# Designing a minibinder for a HEPN domain protein

The target is a HEPN domain protein from Abiotrophia defectiva, or possibly one domain of it. Its binding site spans helices and loops that mix acidic, polar and hydrophobic side chains.

Target sequence: MYMYQWDNNERIAGRLFDIADKAGNDSGLKDGAERAAIGRLYYACYNMANDIVLNHFIYRENIPQFNGGSHERTINALSSCPTHGYSEEEIAKIIDELIDLKGYRHHADYIKRSPISEDEIKIAKELYESLRLKLFNF

The starting binder has 82 residues and meets the site with helices 1 and 3.

Starting sequence: SKEAFKEGILAVVKDIRELVAAFLQGGDVDESLARLKQVEQALADLEPGVPGAERRYRRLFDNSQAAANILLTLLTARKAAQ

All structures and effects on binding here are computed predictions, not measurements. Each design is compared with the baseline, the best design so far. Mutations are always in the binder, and target residues are identified as such.

## The contact faces of helices 1 and 3

Design 1 changes leucine 24 to glutamate, arginine 56 to glutamate and phenylalanine 61 to tyrosine. Leu24 rests against target His56, Arg56 forms a salt bridge with target Asp96, and Phe61 has no regular partner. Is predicted binding up, down or flat?

Result: Down, sharply, and no reliable bound arrangement emerges. Placing a negative charge beside target Asp96 is a plausible cause, but this design cannot separate the three mutations.

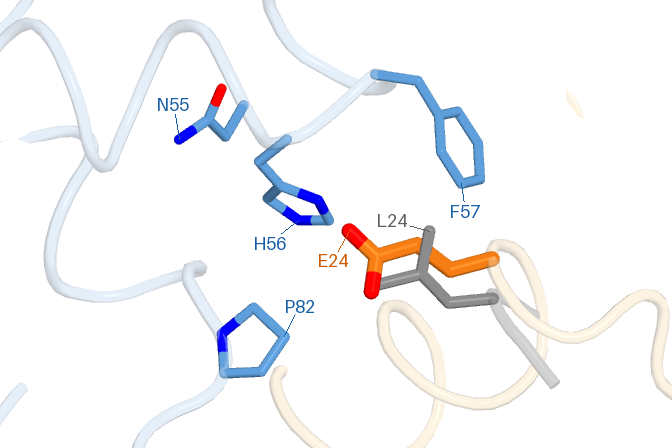
Leucine 24 to glutamate near target His56 and Phe57, with the old side chain gray, the new one orange and target residues blue. These views use one predicted model apiece and draw its polar contacts as dashes; the text counts only contacts that most of the models share.

Design 2 changes valine 20 to methionine, asparagine 63 to tryptophan and leucine 74 to isoleucine. Val20 grazes target Ser80, Asn63 hydrogen bonds to the backbone of target Asn76, and Leu74 makes no lasting contact. Would predicted binding get stronger?

Result: No, it would weaken greatly, leaving the binder's placement uncertain. Tryptophan may be too bulky for the space that asparagine's small amide fills, although the other mutations could contribute.

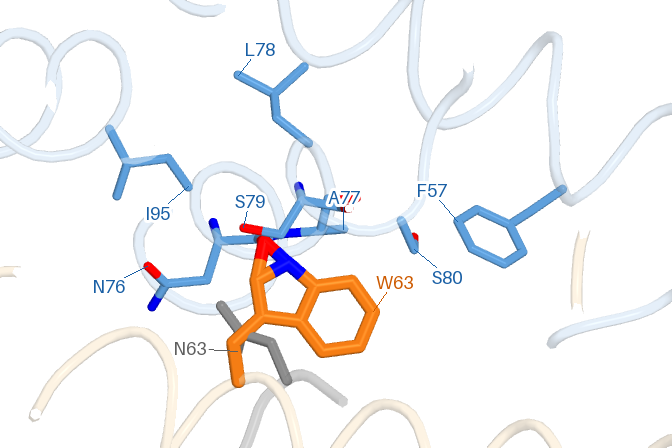
Asparagine 63 to tryptophan near target Asn76, Ser79 and Ser80.

Design 3 changes only arginine 56 to glutamate. The arginine lies against target Asp96 and pairs with its charge. Is this a predicted gain, a loss or neutral?

Result: A large loss, with no dependable complex. Attraction to target Asp96 probably turns into repulsion. This mutation alone is enough to produce a drop like that of design 1.

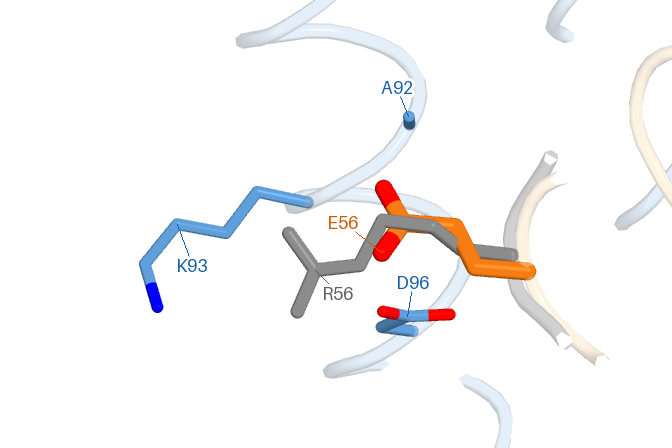
Arginine 56 to glutamate, overlaid on the baseline pose near target Ala92, Lys93 and Asp96.

Design 4 changes leucine 10 to glutamate. Leu10 nestles against target Glu88 and Glu89. In what direction, if any, would predicted binding move?

Result: Steeply downward, and the binder no longer docks convincingly. Leucine can cover the carbon stems of those glutamates without adding charge, whereas another carboxylate probably repels them.

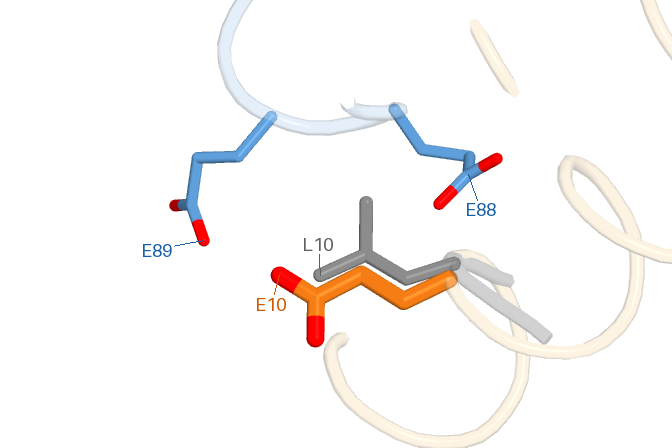
Leucine 10 to glutamate, overlaid on the baseline pose near target Glu88 and Glu89.

Design 5 changes valine 13 to arginine. Val13 also sits against target Glu88. Is modelled binding up, down or flat?

Result: Far down, with no trustworthy placement. A positive charge near a glutamate looks attractive, but a space suited to compact valine may have no room for arginine.

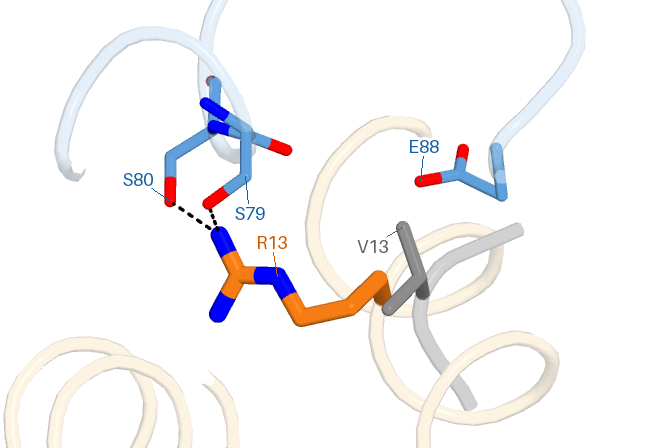
Valine 13 to arginine near target Ser79, Ser80 and Glu88.

## The later turns of helix 3

Design 6 changes leucine 71 to alanine. Leu71 has no consistent target contact in the baseline. Would binding be expected to strengthen?

Result: No, it would weaken severely, and the complex becomes uncertain. The contacts do not explain this. Leucine's bulk may support the binder's fold or the hydrophobic surface near target Phe57.

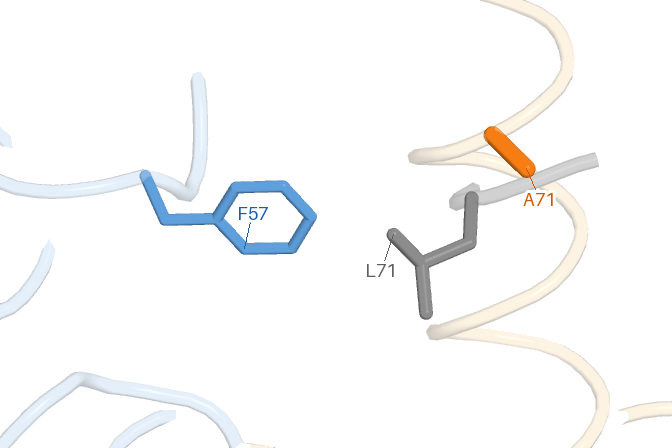
Leucine 71 to alanine, overlaid on the baseline pose near target Phe57.

Design 7 changes asparagine 69 to phenylalanine. Asn69 has no regular partner on the target. Is the prediction gain, loss or neutral?

Result: A large loss. Phe69 finds no partner either, while Arg56 gains contact with target Ala92. Neither observation explains the drop, though an aromatic ring with nothing to bury against may be unfavorable here.

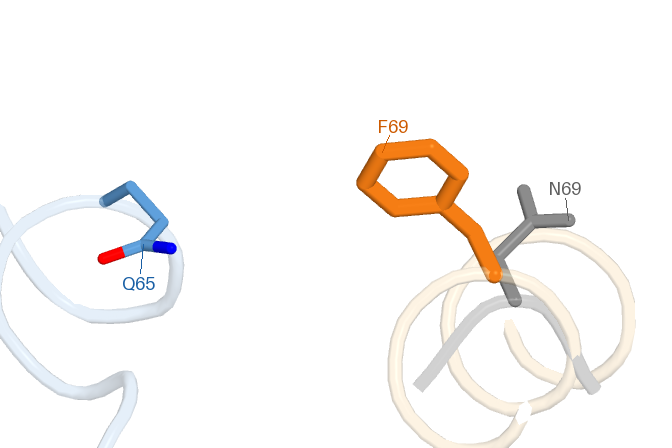
Asparagine 69 to phenylalanine near target Gln65.

## Across the two contact helices

Design 8 changes lysine 6 to glutamate, lysine 14 to glutamine and asparagine 63 to glutamine. Lys6 forms a salt bridge with target Glu89, Lys14 leans on target Glu88, and Asn63 hydrogen bonds to the backbone of target Asn76. Which way, if any, would computed binding move?

Result: Far downward, with no credible docking. Losing two positive charges and adding a negative one probably suits the acidic patch poorly, and the longer Gln63 may misplace its amide. Their separate effects are unknown.

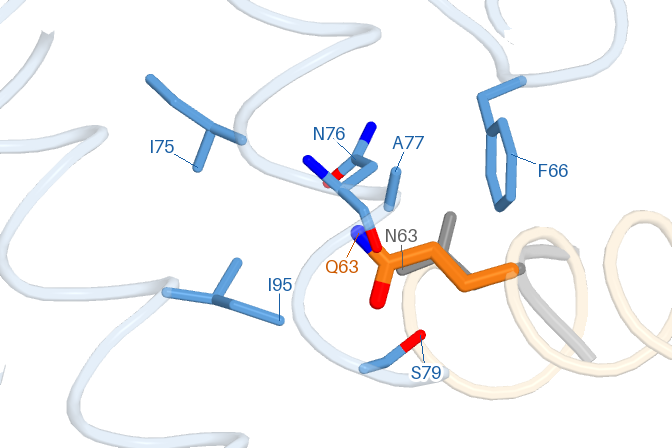
Asparagine 63 to glutamine, overlaid on the baseline pose near target Phe66, Asn76 and Ser79.

Design 9 changes valine 20 to glycine, leucine 24 to phenylalanine and alanine 66 to leucine. Val20 brushes target Ser80, Leu24 meets target His56, and Ala66 has no persistent contact. Is predicted binding up, down or flat?

Result: Down by a wide margin, and the binder's position is unresolved. Glycine can loosen a helix and the two larger side chains could crowd the interface, so any of the three may be responsible.

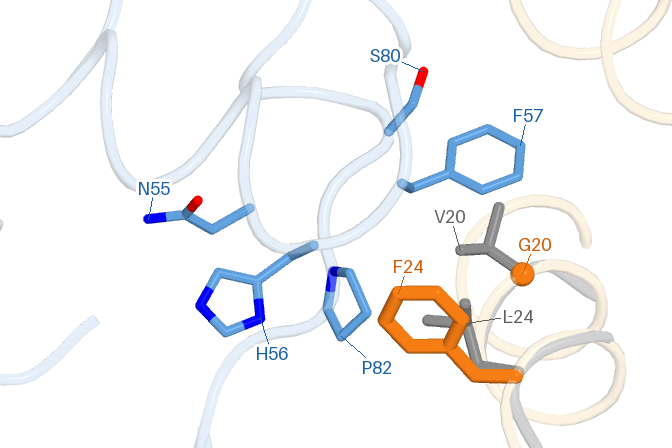
Leucine 24 to phenylalanine and valine 20 to glycine, overlaid on the baseline pose near target His56, Phe57 and Ser80.

Design 10 changes arginine 56 to glutamine, putting a neutral side chain in place of the partner of target Asp96. Would modelled binding get stronger?

Result: No, it would be much weaker, with no reliable complex. Since glutamine and glutamate both fare badly, repulsion cannot be the whole explanation. Arginine's positive charge, its reach or both seem to matter.

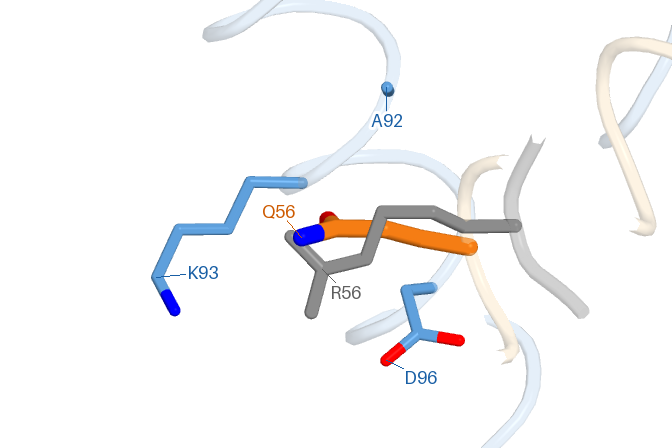
Arginine 56 to glutamine near target Ala92, Lys93 and Asp96.

Design 11, still built on the starting sequence, changes lysine 2 to arginine, aspartate 62 to serine and alanine 77 to lysine. Only Asp62 has a consistent contact, a hydrogen bond to target Asn67. Is this a predicted gain, a loss or neutral?

Result: A gain, and all three mutations enter the baseline. Ser62 only skims target Asn67, and Arg2 and Lys77 have no regular partners. Arg56 adds a salt bridge to target Glu89 and contact with target Ala92. A more positive binder may suit this acidic site, but no single mutation can take the credit.

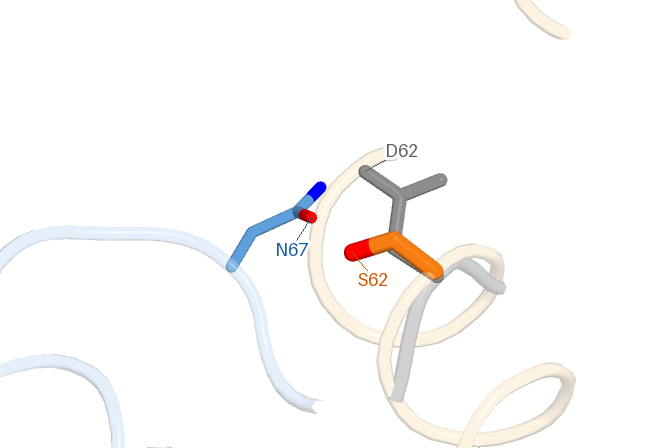
Aspartate 62 to serine near target Asn67.

## The rim of the interface and its surroundings

Design 12 changes alanine 34 to glutamate in helix 2, proline 48 to serine in a loop and threonine 73 to serine in helix 3. None of the original residues steadily touches the target. In what direction, if any, would predicted binding move?

Result: Downward, so design 11 remains the baseline. The replacements make no lasting contacts either, which leaves the decline unexplained.

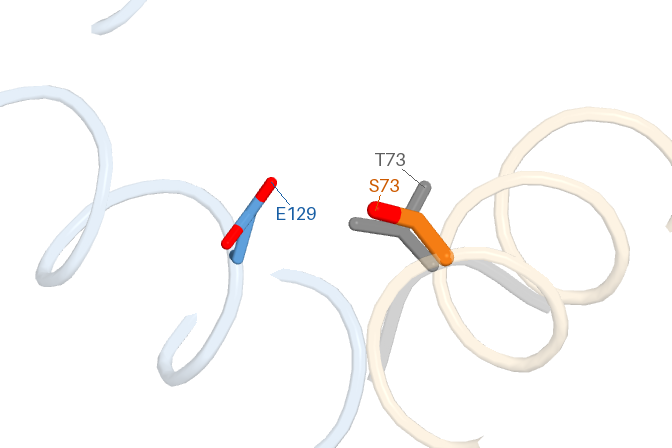
Threonine 73 to serine near target Glu129, with the baseline binder overlaid on the new pose.

Design 13 changes leucine 24 to glutamate alone. In this baseline, Leu24 on helix 1 only grazes target His56 and Phe57. Is computed binding up, down or flat?

Result: Up, and this becomes the baseline. Glu24 lies against target His56 and hydrogen bonds to it and to the backbone of target Phe57. Ala21 now meets target Pro82. Arg59 trades its salt bridge with target Asp96 for one with target Glu72, and hydrogen bonds to target Asn76. The carboxylate probably anchors the target loop through bonds that leucine cannot make. In design 1, the accompanying Glu56 may have masked this benefit, though that baseline also differs.

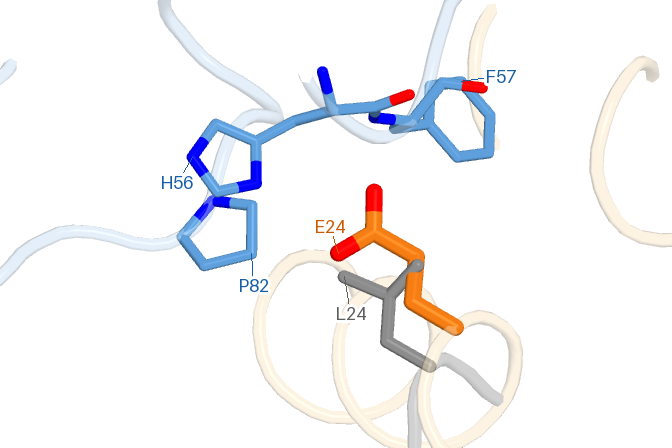
Leucine 24 to glutamate near target His56, Phe57 and Pro82.

Design 14 changes alanine 22 to serine, at a helix 1 position without a target partner. Would predicted binding get stronger?

Result: No, it would stay about the same, and the baseline stands. Ser22 also lacks a partner. Glu24 loses its bond to the backbone of target Phe57, suggesting that this particular bond is dispensable.

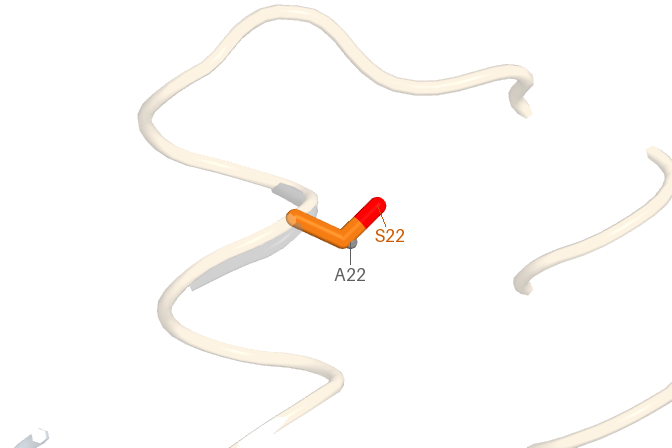
Alanine 22 to serine, with no target residue close enough to draw.

Design 15 changes only proline 48 to serine, in a loop away from the target. Is the prediction gain, loss or neutral?

Result: Neutral, so Pro48 stays. Ser48 makes no regular contact. Phe23 picks up target Ile58, while Lys6 loses its salt bridge to target Glu89 and Glu24 its bond to the backbone of target Phe57. The decline in design 12 may therefore involve its other mutations.

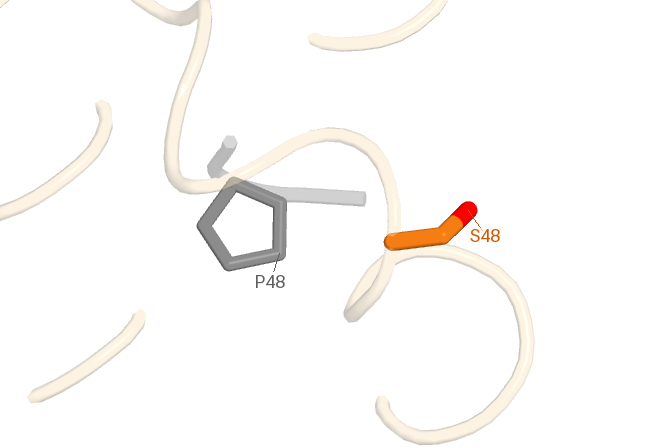
Proline 48 to serine, with the baseline binder overlaid on the new pose and no target residue nearby.

Design 16 changes glutamine 38 to alanine on helix 2, where Gln38 does not engage the target. Which way, if any, would modelled binding move?

Result: It stays put, and so does the baseline. Ala38 adds no contact, and this position probably lies too far from the site to matter much.

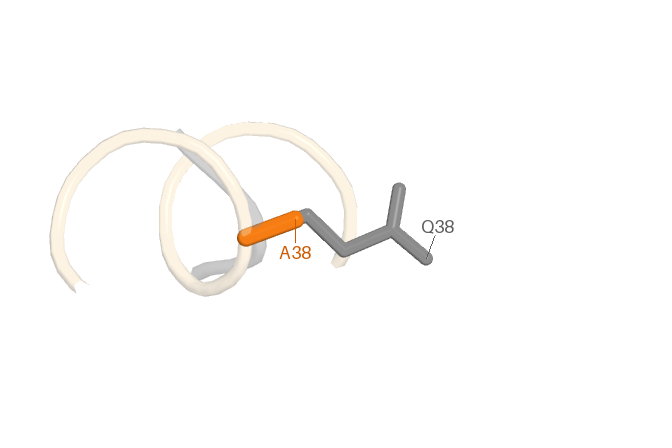
Glutamine 38 to alanine, with no target residue in range.

Design 17 changes arginine 55 to lysine on helix 3. Arg55 has no consistent target contact. Is predicted binding up, down or flat?

Result: Flat, and the mutation is not kept. Lys55 is likewise unpaired, though Phe23 gains contact with target Ile58. Keeping the charge at an unengaged position plausibly changes little.

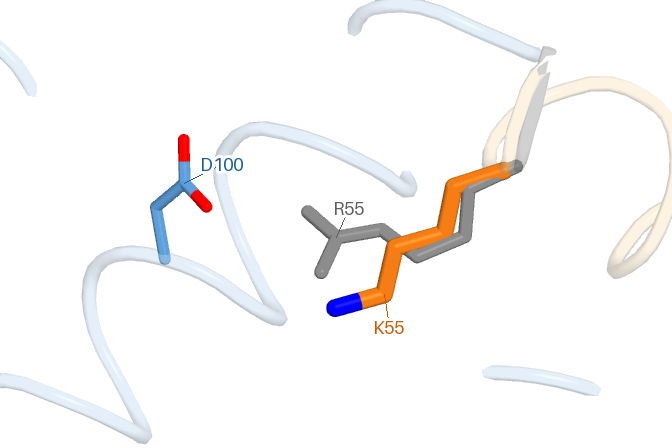
Arginine 55 to lysine near target Asp100.

## Helix 1 beside target Ser80

Design 18 changes isoleucine 16 to valine. Ile16 presses against target Ser80. Would binding be expected to strengthen?

Result: No, it would remain much the same, so Ile16 stays. The shorter valine scarcely reaches target Ser80, Glu24 loses its bond to the backbone of target Phe57, and Arg56 parts from target Ala92. Isoleucine's extra carbon apparently contributes little.

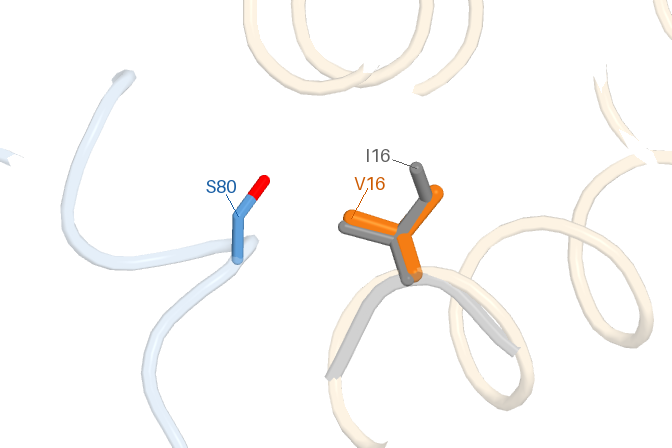
Isoleucine 16 to valine near target Ser80.

Design 19 changes arginine 17 to tyrosine. On the target, Arg17 lies against Ser80 and Ile91, hydrogen bonds to Thr83 and the backbones of Cys81 and Tyr86, and forms a salt bridge with Glu88. Is this a predicted gain, a loss or neutral?

Result: A large loss, with no convincing bound structure. Arginine's charged tip can donate hydrogen bonds in several directions, a network that a neutral ring with one hydroxyl probably cannot replace.

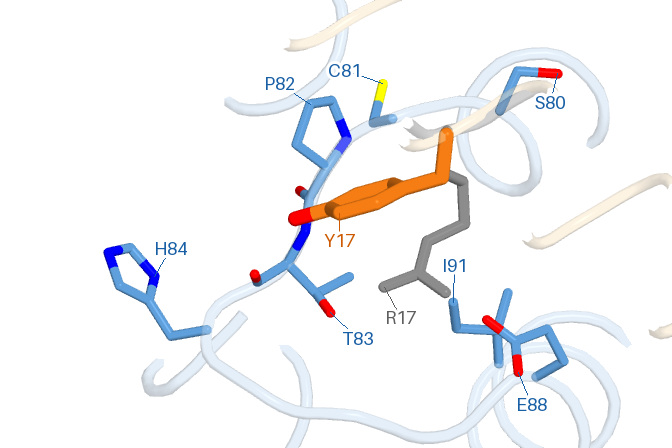
Arginine 17 to tyrosine, overlaid on the baseline pose near target Ser80, Cys81, Thr83, Glu88 and Ile91.

## The whole interface

The best design is design 13, whose predicted binding is far better than that of the starting design. It carries lysine 2 to arginine, leucine 24 to glutamate, aspartate 62 to serine and alanine 77 to lysine, and its interface is modelled with confidence.

Final sequence: SREAFKEGILAVVKDIRELVAAFEQGGDVDESLARLKQVEQALADLEPGVPGAERRYRRLFSNSQAAANILLTLLTKRKAAQ

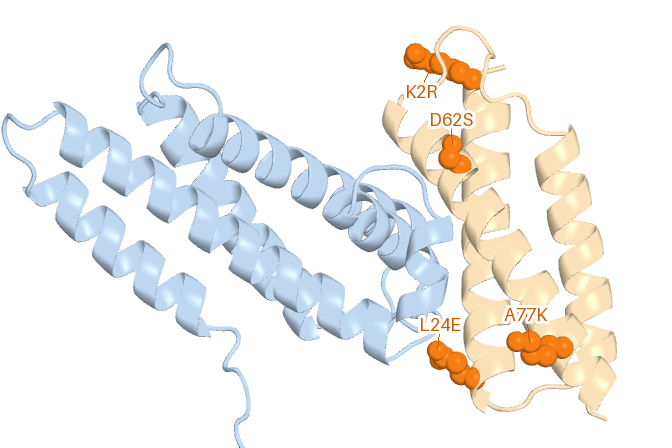
The final complex, with the target pale blue, the binder pale orange and side chains that differ from the start as orange spheres.

The predictions favor arginine at binder positions 17 and 56, the first engaging target Glu88 and the neighboring loop, the second pairing with target Asp96. Against target Glu88, they favor the modest hydrophobic side chains of Leu10 and Val13. At the rim, they favor glutamate at position 24, which hydrogen bonds to target His56, and leucine at position 71, which joins Val20 and Ile70 around target Phe57 in the final complex.

Lys6, Val20, Asn63 and Ala66 also seem worth keeping, as does the more positive combination of Arg2, Ser62 and Lys77, although that evidence comes from grouped mutations. Positions 16, 22, 38, 48 and 55 tolerate the single mutations tried.

The predictions argue against acidic side chains facing target Glu88, Glu89 or Asp96, against replacing either anchoring arginine, and against arginine at position 13, phenylalanine at 69 or alanine at 71. Positive charge appears to suit this target, provided the side chain has room to fit.